# A nanobody against a plant CHCH domain

Our target is a CHCH domain-containing protein from flowering plants: MGNTVDAAGNPIPTSAVLMAASKHIATRCRDENVAFLKCKKDDPNPEKCLDKGHQVTRCVLSLLKDLHQRCTKEMDAYAGCMYYHTNEFELCRKEQKEFEKACPL

Our starting nanobody: EVQLVESGGGLVQAGGSLRLSCAASGRTLIIATLGWFRQAPGKERTFVARISVFVGFTYYADSVKGRFTISRDNAKNTVYLQMNSLKPEDTAIYYCAARDFRRTTDEYDYWGQGTQVTVSS

Computed backbone of the complex, before any changes:
């Protein structure tokens, strides 16, 4: 598990990074997530919703880049803590608070 | 606790290319950032490129943007620096460095021994 890239050269986020930024993703990428879920609900063919899925991915990656540029140390510390402790939030509350202070939702 | 070993340096003509490697071993789970720095004779060590281990984003010094590419092989705990369009001013000892995720400063905690890159005009 790591920072493998997709065919376009974009990083593939780890679960620790996605969990660390989960509140930011839920807030900032809400419209994209809702559109994707509506598409999947309306059409059982998974290939019909690929465009909506790509929109979610693009939003998430753009947000993660923005957060990392603005809050590099705090994001690395929180994501690193989560990675090291296998996503145990209670072991990483200090890092979480410092990240959310540096980059508010 | 973390050991870094660089390789791939050498002599190359201006306009040429080299690929540097940095193998990380030991307690690698604590590494948040892997980076490359360089030090020309009589000069201070300067930043070249870094990659965030957890997210994979890359950052470059302005002097190398478009010519150098940093990448990482998750399976081998190895970071690479592909250096293209080399110039004599790229001549330096290149160091691999790693930052511990538990640190809140910009300082790198672990350093390799360095590998010499010489670009002849």
């Amino acid at each position: 598990m790591g920072n493998t890239v997709d065919a376009a050269g974009n990083p593939i986020p780890t679960s620790a990074v996605l969990m660390a930024a989960s509140k930011h993703i839920a807030t900032r990428c809400r419209d994209e997530n809702v559109a994707f879920l509506k598409c999947k609900k309306d059409d059982p063919n998974p290939e019909k919703c690929l465009d909506k899925g790509h929109q979610v991915t693009r939003c998430v990656l753009s947000l993660l880049k923005d957060l990392h540029q603005r809050c590099t140390k705090e994001m690395d510390a929180y994501a690193g803590c989560m990675y090291y402790h296998t996503n145990e939030f209670e072991l990483c509350r200090k890092e979480q608070k410092e990240f959310e202070k540096a980059c508010p939702l | 606790e973390v050991q870094l070993v660089e390789s791939g340096g050498g002599l190359v003509q201006a306009g040429g290319s080299l690929r540097l490697s940095c193998a990380a071993s030991g307690r690698t789970l604590i590494i948040a950032t892997l980076g490359w720095f360089r030090q020309a004779p009589g000069k201070e060590r300067t930043f070249v490129a870094r990659i965030s281990v957890f997210v994979g984003f890359t950052y470059y010094a302005d002097s190398v943007k478009g010519r150098f590419t940093i990448s990482r092989d998750n399976a081998k705990n190895t970071v690479y620096l592909q250096m293209n369009s080399l110039k004599p001013e790229d001549t330096a000892i290149y160091y691999c460095a790693a930052r511990d995720f538990r640190r809140t400063t910009d300082e790198y905690d672990y350093w390799g021994q360095g590998t010499q890159v010489t670009v002849s005009s």

The site is mostly helical. The binder's CDR2 loop covers the target's Val17, Leu64, Lys65 and His68 and reaches loop residue Thr14. Binder Phe54 and Phe101 lie against a target helix running through Gly80 to Tyr84, while binder Arg99 forms a salt bridge with target Asp76.

Every structure and outcome here is computed, and none comes from an assay. Numbering is sequential along each chain, with no antibody scheme. Each round mutates the running best.

## Around the target's His68 and Asp76

We begin with S52L+Y59K+F101Y. So here's the deal with this variant: it is predicted to bind worse. No reliable pose emerges, so we have only the old contacts. Binder Ser52 hydrogen-bonds to target His68 and Asp76, which leucine cannot do, and binder Tyr59 gives up a ring lying on His68. Either could matter, as could the new hydroxyl at 101.

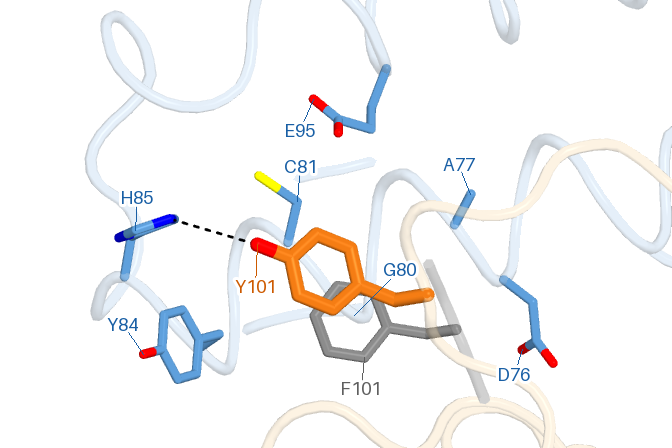
F101Y near target Gly80, Cys81 and Tyr84, with the old side chain gray, the new one orange and target residues blue. Only one of the repeated predictions is pictured each time, with dashes for its possible hydrogen bonds; the text follows the consensus of the predictions, so the two can differ.

Next comes I51S+S52M+D106Y. Predicted binding trails that of the running best, again without a dependable pose. Binder Ile51 and Asp106 have little contact to lose. Position 52 once more turns hydrophobic beside the target's charged Asp76, which suggests that it prefers a polar group.

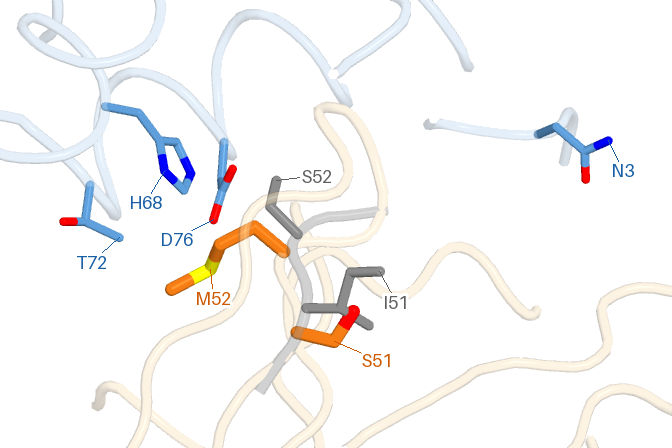
S52M and I51S with target Asn3, His68 and Asp76.

Now V55Y+F57W+F101Y. Judged against the running best, its modelled hold is firmer, and we carry it forward. Where binder Val55 met only target Val17, tyrosine also reaches His68 and Met75 and hydrogen-bonds to Asp76. Binder Trp57 keeps target Leu64, Lys65 and His68 and adds Pro11. These larger rings plausibly outweigh the hydrogen bonds to His68 lost by binder Ser52 and Tyr59. Binder Tyr101 stays on target Gly80 and Cys81, so F101Y is tolerable in this company.

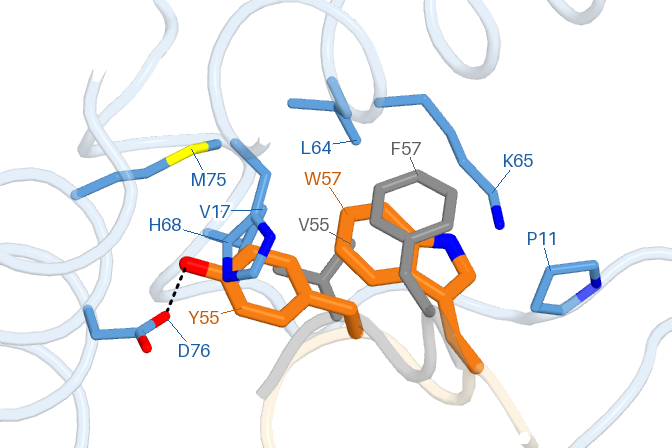
V55Y and F57W among target Val17, Leu64, His68, Met75 and Asp76.

## Along the target's Gly80 to Tyr84

With R27N+V53I+Y101D, here's the deal: predicted binding is much worse, and the model cannot settle on a pose. Binder Arg27 only grazes target Tyr84, and isoleucine is a modest change from Val53, which rests on target Tyr83. I suspect binder position 101, where a short, charged group replaces a ring covering target Gly80.

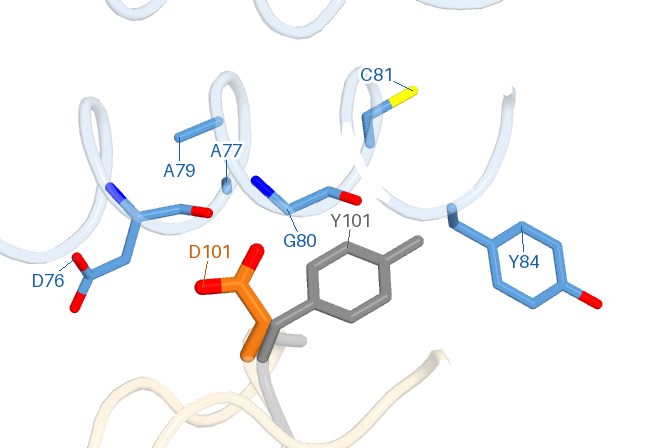
Y101D, laid onto the earlier design's pose, near target Asp76, Gly80 and Cys81.

Take L29T+F54M. Computed binding falls far behind the running best, with no trustworthy pose. Binder Leu29 packs against target Tyr83 and Tyr84, and binder Phe54 against Gly80 and Tyr83. Glycine has no side chain, leaving a surface that a flat ring probably covers better than flexible methionine.

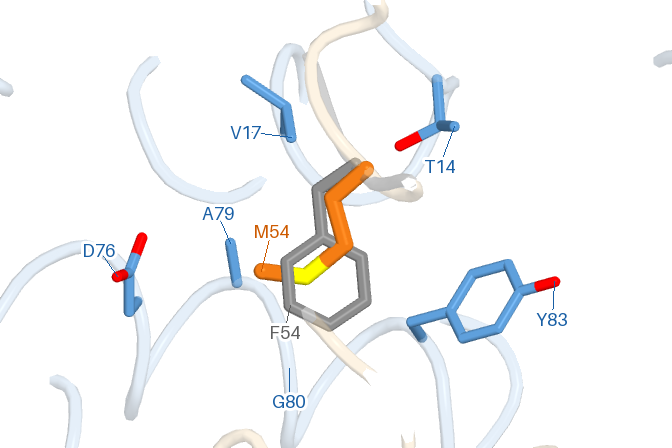
F54M near target Thr14, Gly80 and Tyr83.

Now I30G+I31P, both in CDR1. Its predicted hold is firmer, making it the running best. Binder Ile31 had no steady contact, but Pro31 packs on target Tyr84 and hydrogen-bonds to it through the backbone. Binder residues 29 and 30 largely let go, while Phe54 and Tyr101 gain contact with that tyrosine. Flexible glycine beside rigid proline may reshape the loop favorably.

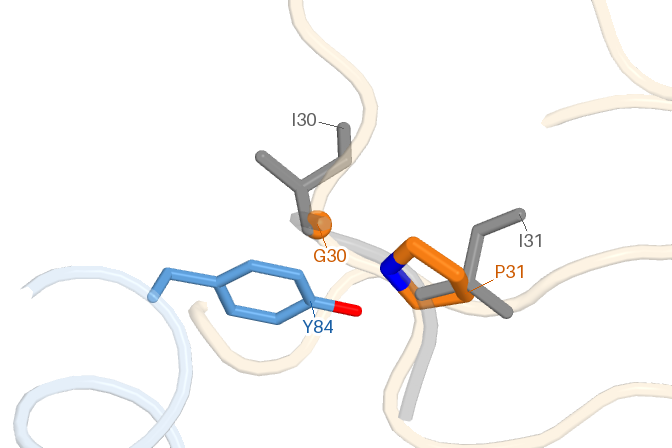
I30G and I31P beside target Tyr84.

Then P31D+F54V+Y55P, and here's the deal: it is expected to bind far worse. The pose shifts. Binder Asp31 lacks the hydrogen bond to target Tyr84, Val54 keeps only target Ala79, and Pro55 moves to target Thr14 and Tyr83. Binder Arg99 loses its salt bridge too. Removing two central rings probably leaves too little to hold the binder in register.

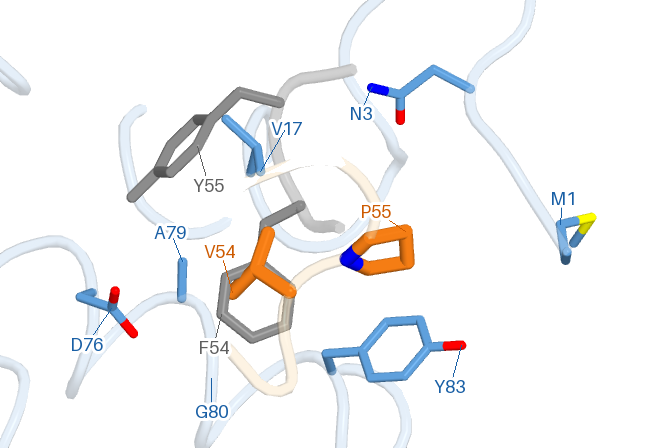
F54V and Y55P near target Val17, Ala79, Gly80 and Tyr83.

## The CDR2 rings and the CDR3 loop

Consider Y55L+W57F. Its predicted binding trails the running best. Binder Leu55 still covers target Val17, His68 and Met75 but cannot hydrogen-bond to Asp76, and the smaller Phe57 slips off target His68. Despite some new contacts nearby, hydrophobic packing seems not to replace what the original pair offers.

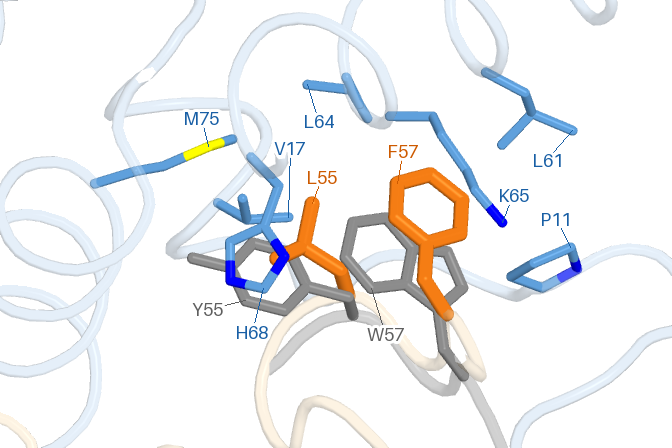
Y55L and W57F with target Val17, Leu64, Lys65, His68 and Met75.

Next, Y55H+Y101S. Judged against the running best, its computed hold is far looser, and no convincing pose appears. Histidine at binder position 55 may be too short to span target Val17 and Asp76. Serine at 101 keeps a hydroxyl but discards the ring lying along target Ala77 to Tyr84.

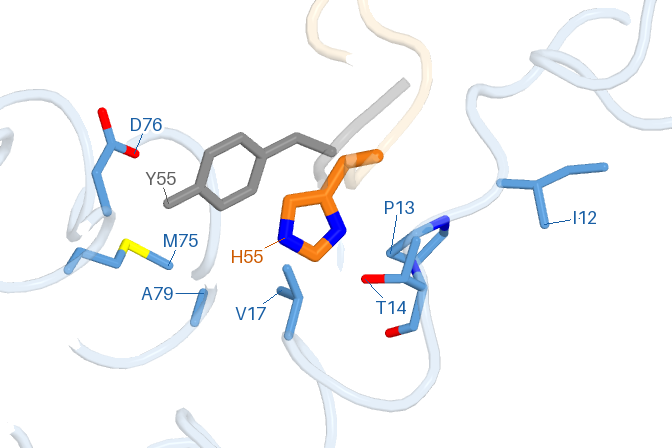
Y55H, laid onto the earlier design's pose, near target Val17, Met75 and Asp76.

Now R103S+T105Q. Here's the deal: it is predicted to bind better, and we keep it. Neither CDR3 position touches the target steadily, before or after, so the contacts don't explain the gain.

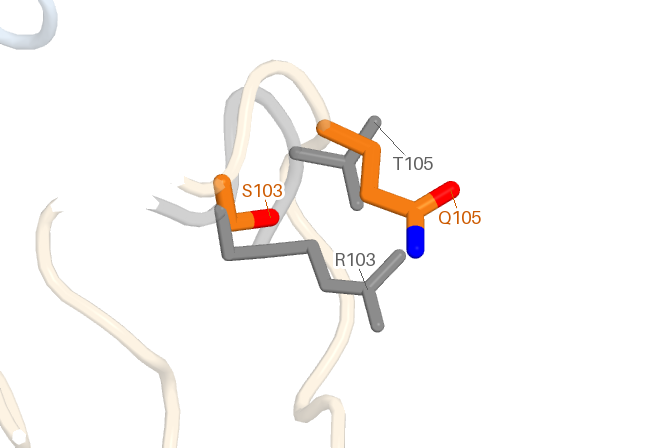
T105Q and R103S, with no target residue close enough to draw.

We move to G30D+V53R+Y59L. Modelled binding trails the running best badly, with no reliable pose. Binder Gly30 and Tyr59 only brush the target, while Val53 rests on target Tyr83. New charges beside the target's tyrosines, or lost flexibility at binder position 30, could be responsible.

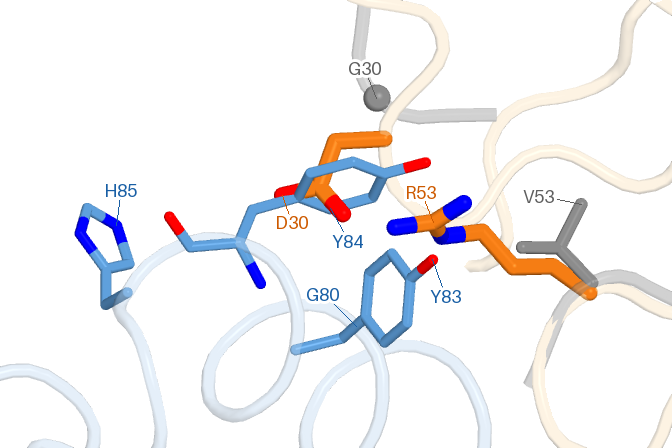
V53R and G30D, laid onto the earlier design's pose, near target Tyr83 and Tyr84.

## Target Tyr84 and the Thr14 loop

Take P31I+W57F. Its predicted hold is much looser than the running best's. Binder Phe57 keeps the tryptophan's partners, but Ile31 leaves target Tyr84, and binder Phe54 loses its backbone hydrogen bonds to target Thr14. Since W57F cost less when paired with Y55L, losing the proline looks like the larger problem.

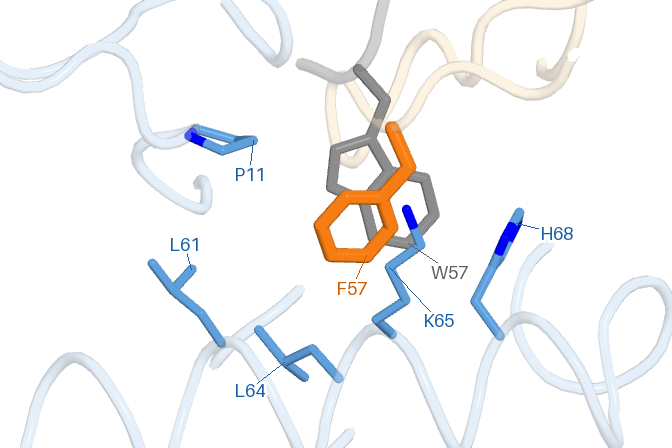
W57F against target Pro11, Leu64, Lys65 and His68.

With G30R+Y55S+G56D, here's the deal: computed binding is much worse. Binder Arg30 does reach target Tyr84, but Ser55 trades the tyrosine's packing and Asp76 bond for a hydrogen bond to target His68, and binder Asp56 finds no steady partner. The pose shifts and binder Arg99 loses its salt bridge, consistent with position 55 acting as an anchor.

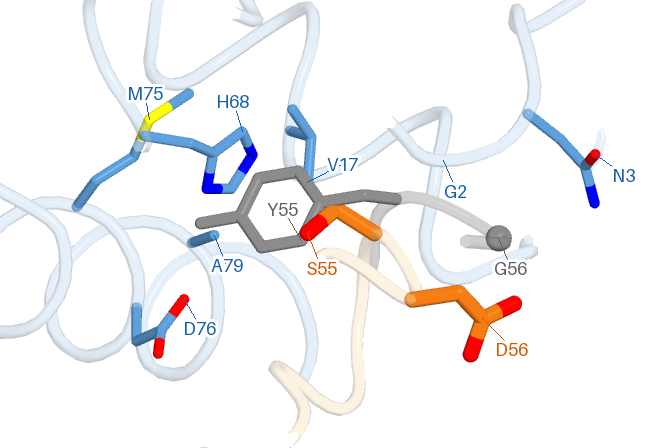
Y55S and G56D near target Asn3, Val17, His68 and Asp76.

Next, I51L+F54L+Y101R. Predicted binding lags far behind the running best, and the pose is unresolved. Binder Ile51 hardly meets the target, whereas Phe54 and Tyr101 both cover target Gly80 and Tyr84. Branched leucine and charged arginine are probably poor substitutes for flat rings there.

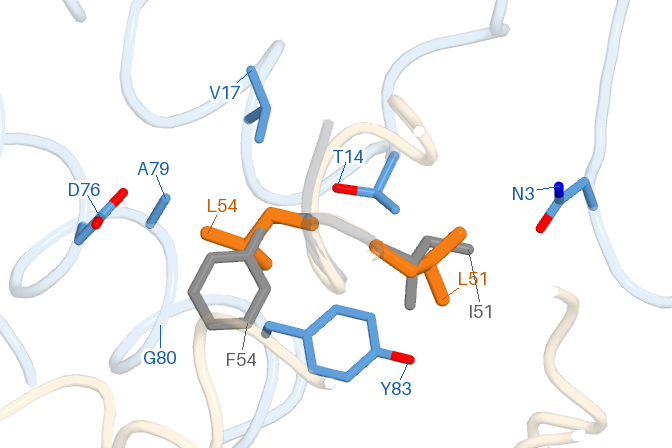
F54L and I51L, laid onto the earlier design's pose, near target Asn3, Thr14, Gly80 and Tyr83.

## The charged residues and the rim

Now S52K+G56Y+T104R. Judged against the running best, its modelled hold is firmer, so it takes over. Binder Ser52 had by now lost steady contact; lysine lies on target His68 and forms a salt bridge with Asp76, which leucine and methionine could not offer. Binder Tyr56 covers target Asn3, Pro11 and Thr14, where glycine only skimmed Pro11. Binder Arg104, replacing a marginal threonine, pairs with target Glu98. All three add contacts, and we cannot divide the credit.

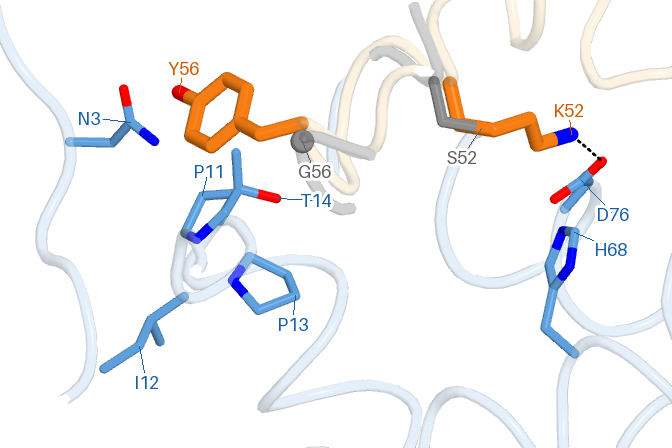
G56Y and S52K with target Asn3, Pro11, Thr14, His68 and Asp76.

Then P31I+Y55I+W57F. Here's the deal: it is predicted to bind far worse, with no credible pose. The binder gives up Pro31, which hydrogen-bonds to target Tyr84, the Tyr55 hydroxyl that meets target Asp76, and some ring surface at 57. The additions just made apparently cannot compensate.

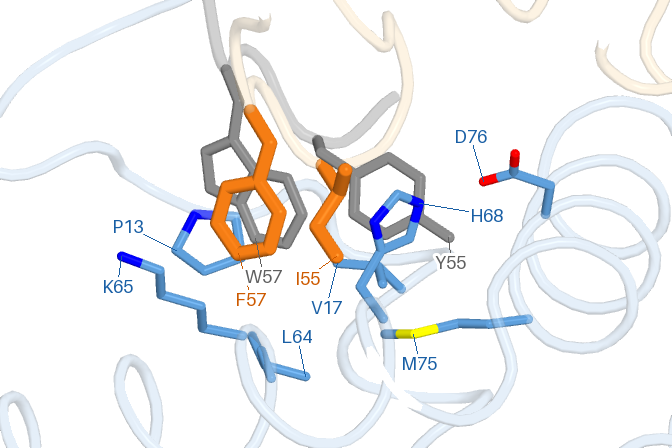
Y55I and W57F near target Val17, Leu64, His68 and Asp76.

We return to P31I+W57F on this new background. Computed binding falls well short of the running best. Binder Ile31 again leaves target Tyr84, Phe57 loses target Leu64, and the pose shifts. Binder Leu29 regains the target's tyrosines, but even with binder Tyr55 retained, that seems insufficient.

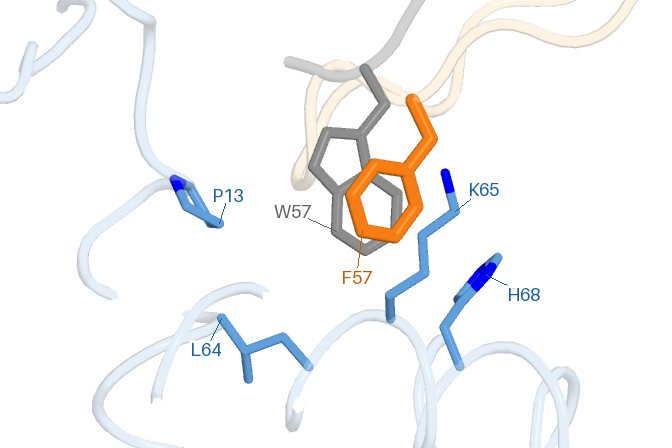
W57F near target Leu64, Lys65 and His68.

Consider P31I+F54W+R99Q. Its expected hold is much looser than the running best's. Binder Trp54 keeps the backbone bonds to target Thr14 but loses Val17 and Tyr84, so a bigger ring need not cover more. Neutral Gln99 drops the salt bridge to target Asp76, and binder Ile31 again has no steady contact.

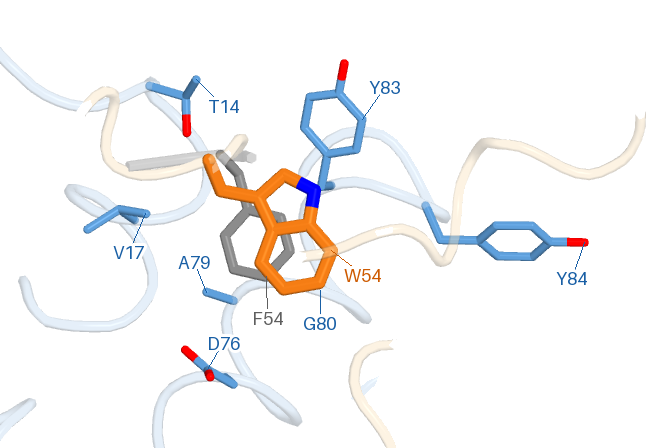
F54W among target Thr14, Val17, Gly80, Tyr83 and Tyr84.

Now R99D+Y101T, and here's the deal: predicted binding is much worse. Binder Asp99 finds a salt bridge with target Lys73 but sits close to the like charge of Asp76. Binder Thr101 no longer covers target Gly80, Cys81 or Tyr84, and binder Pro31 loses its hydrogen bond. Repulsion and lost packing probably both contribute.

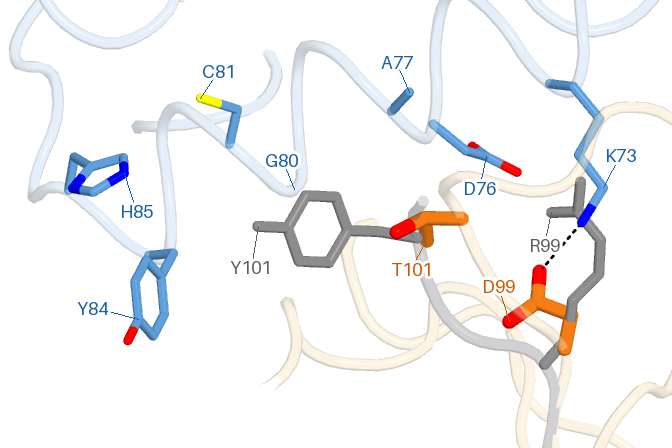
Y101T and R99D near target Lys73, Asp76, Gly80 and Tyr84.

## What this target wants

The overall best carries V55Y+F57W+F101Y, I30G+I31P, R103S+T105Q and S52K+G56Y+T104R. It is predicted to bind far better than the start, with a confidently modelled interface.

Its sequence: EVQLVESGGGLVQAGGSLRLSCAASGRTLGPATLGWFRQAPGKERTFVARIKVFYYWTYYADSVKGRFTISRDNAKNTVYLQMNSLKPEDTAIYYCAARDYRSRQDEYDYWGQGTQVTVSS

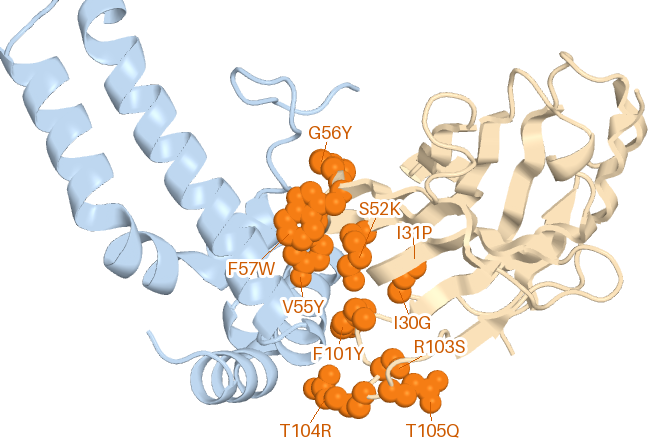
The final complex, with the target pale blue, the binder pale orange and side chains that differ from the start as orange spheres.

Because the mutations came in groups, each preference is an inference. The predictions favor an aromatic core on the binder: Phe54 and Tyr101 over the target's Gly80 surface, Tyr55 spanning target Val17 to Asp76, Trp57 on target Leu64, Lys65 and His68, and Tyr56 against the target's loop. Binder Phe54 also fastens its backbone to target Thr14.

Around that core, they favor binder Gly30 and Pro31 beside target Tyr84, and complementary charges: binder Lys52 and Arg99 at target Asp76, Arg104 at target Glu98, and Asp106 at target Lys73. They disfavor replacing the binder's rings at 54, 55 and 101 with smaller or charged side chains, enlarging 54 to tryptophan, shrinking Trp57, removing Pro31, making 52 purely hydrophobic, or placing a negative charge beside the target's Asp76.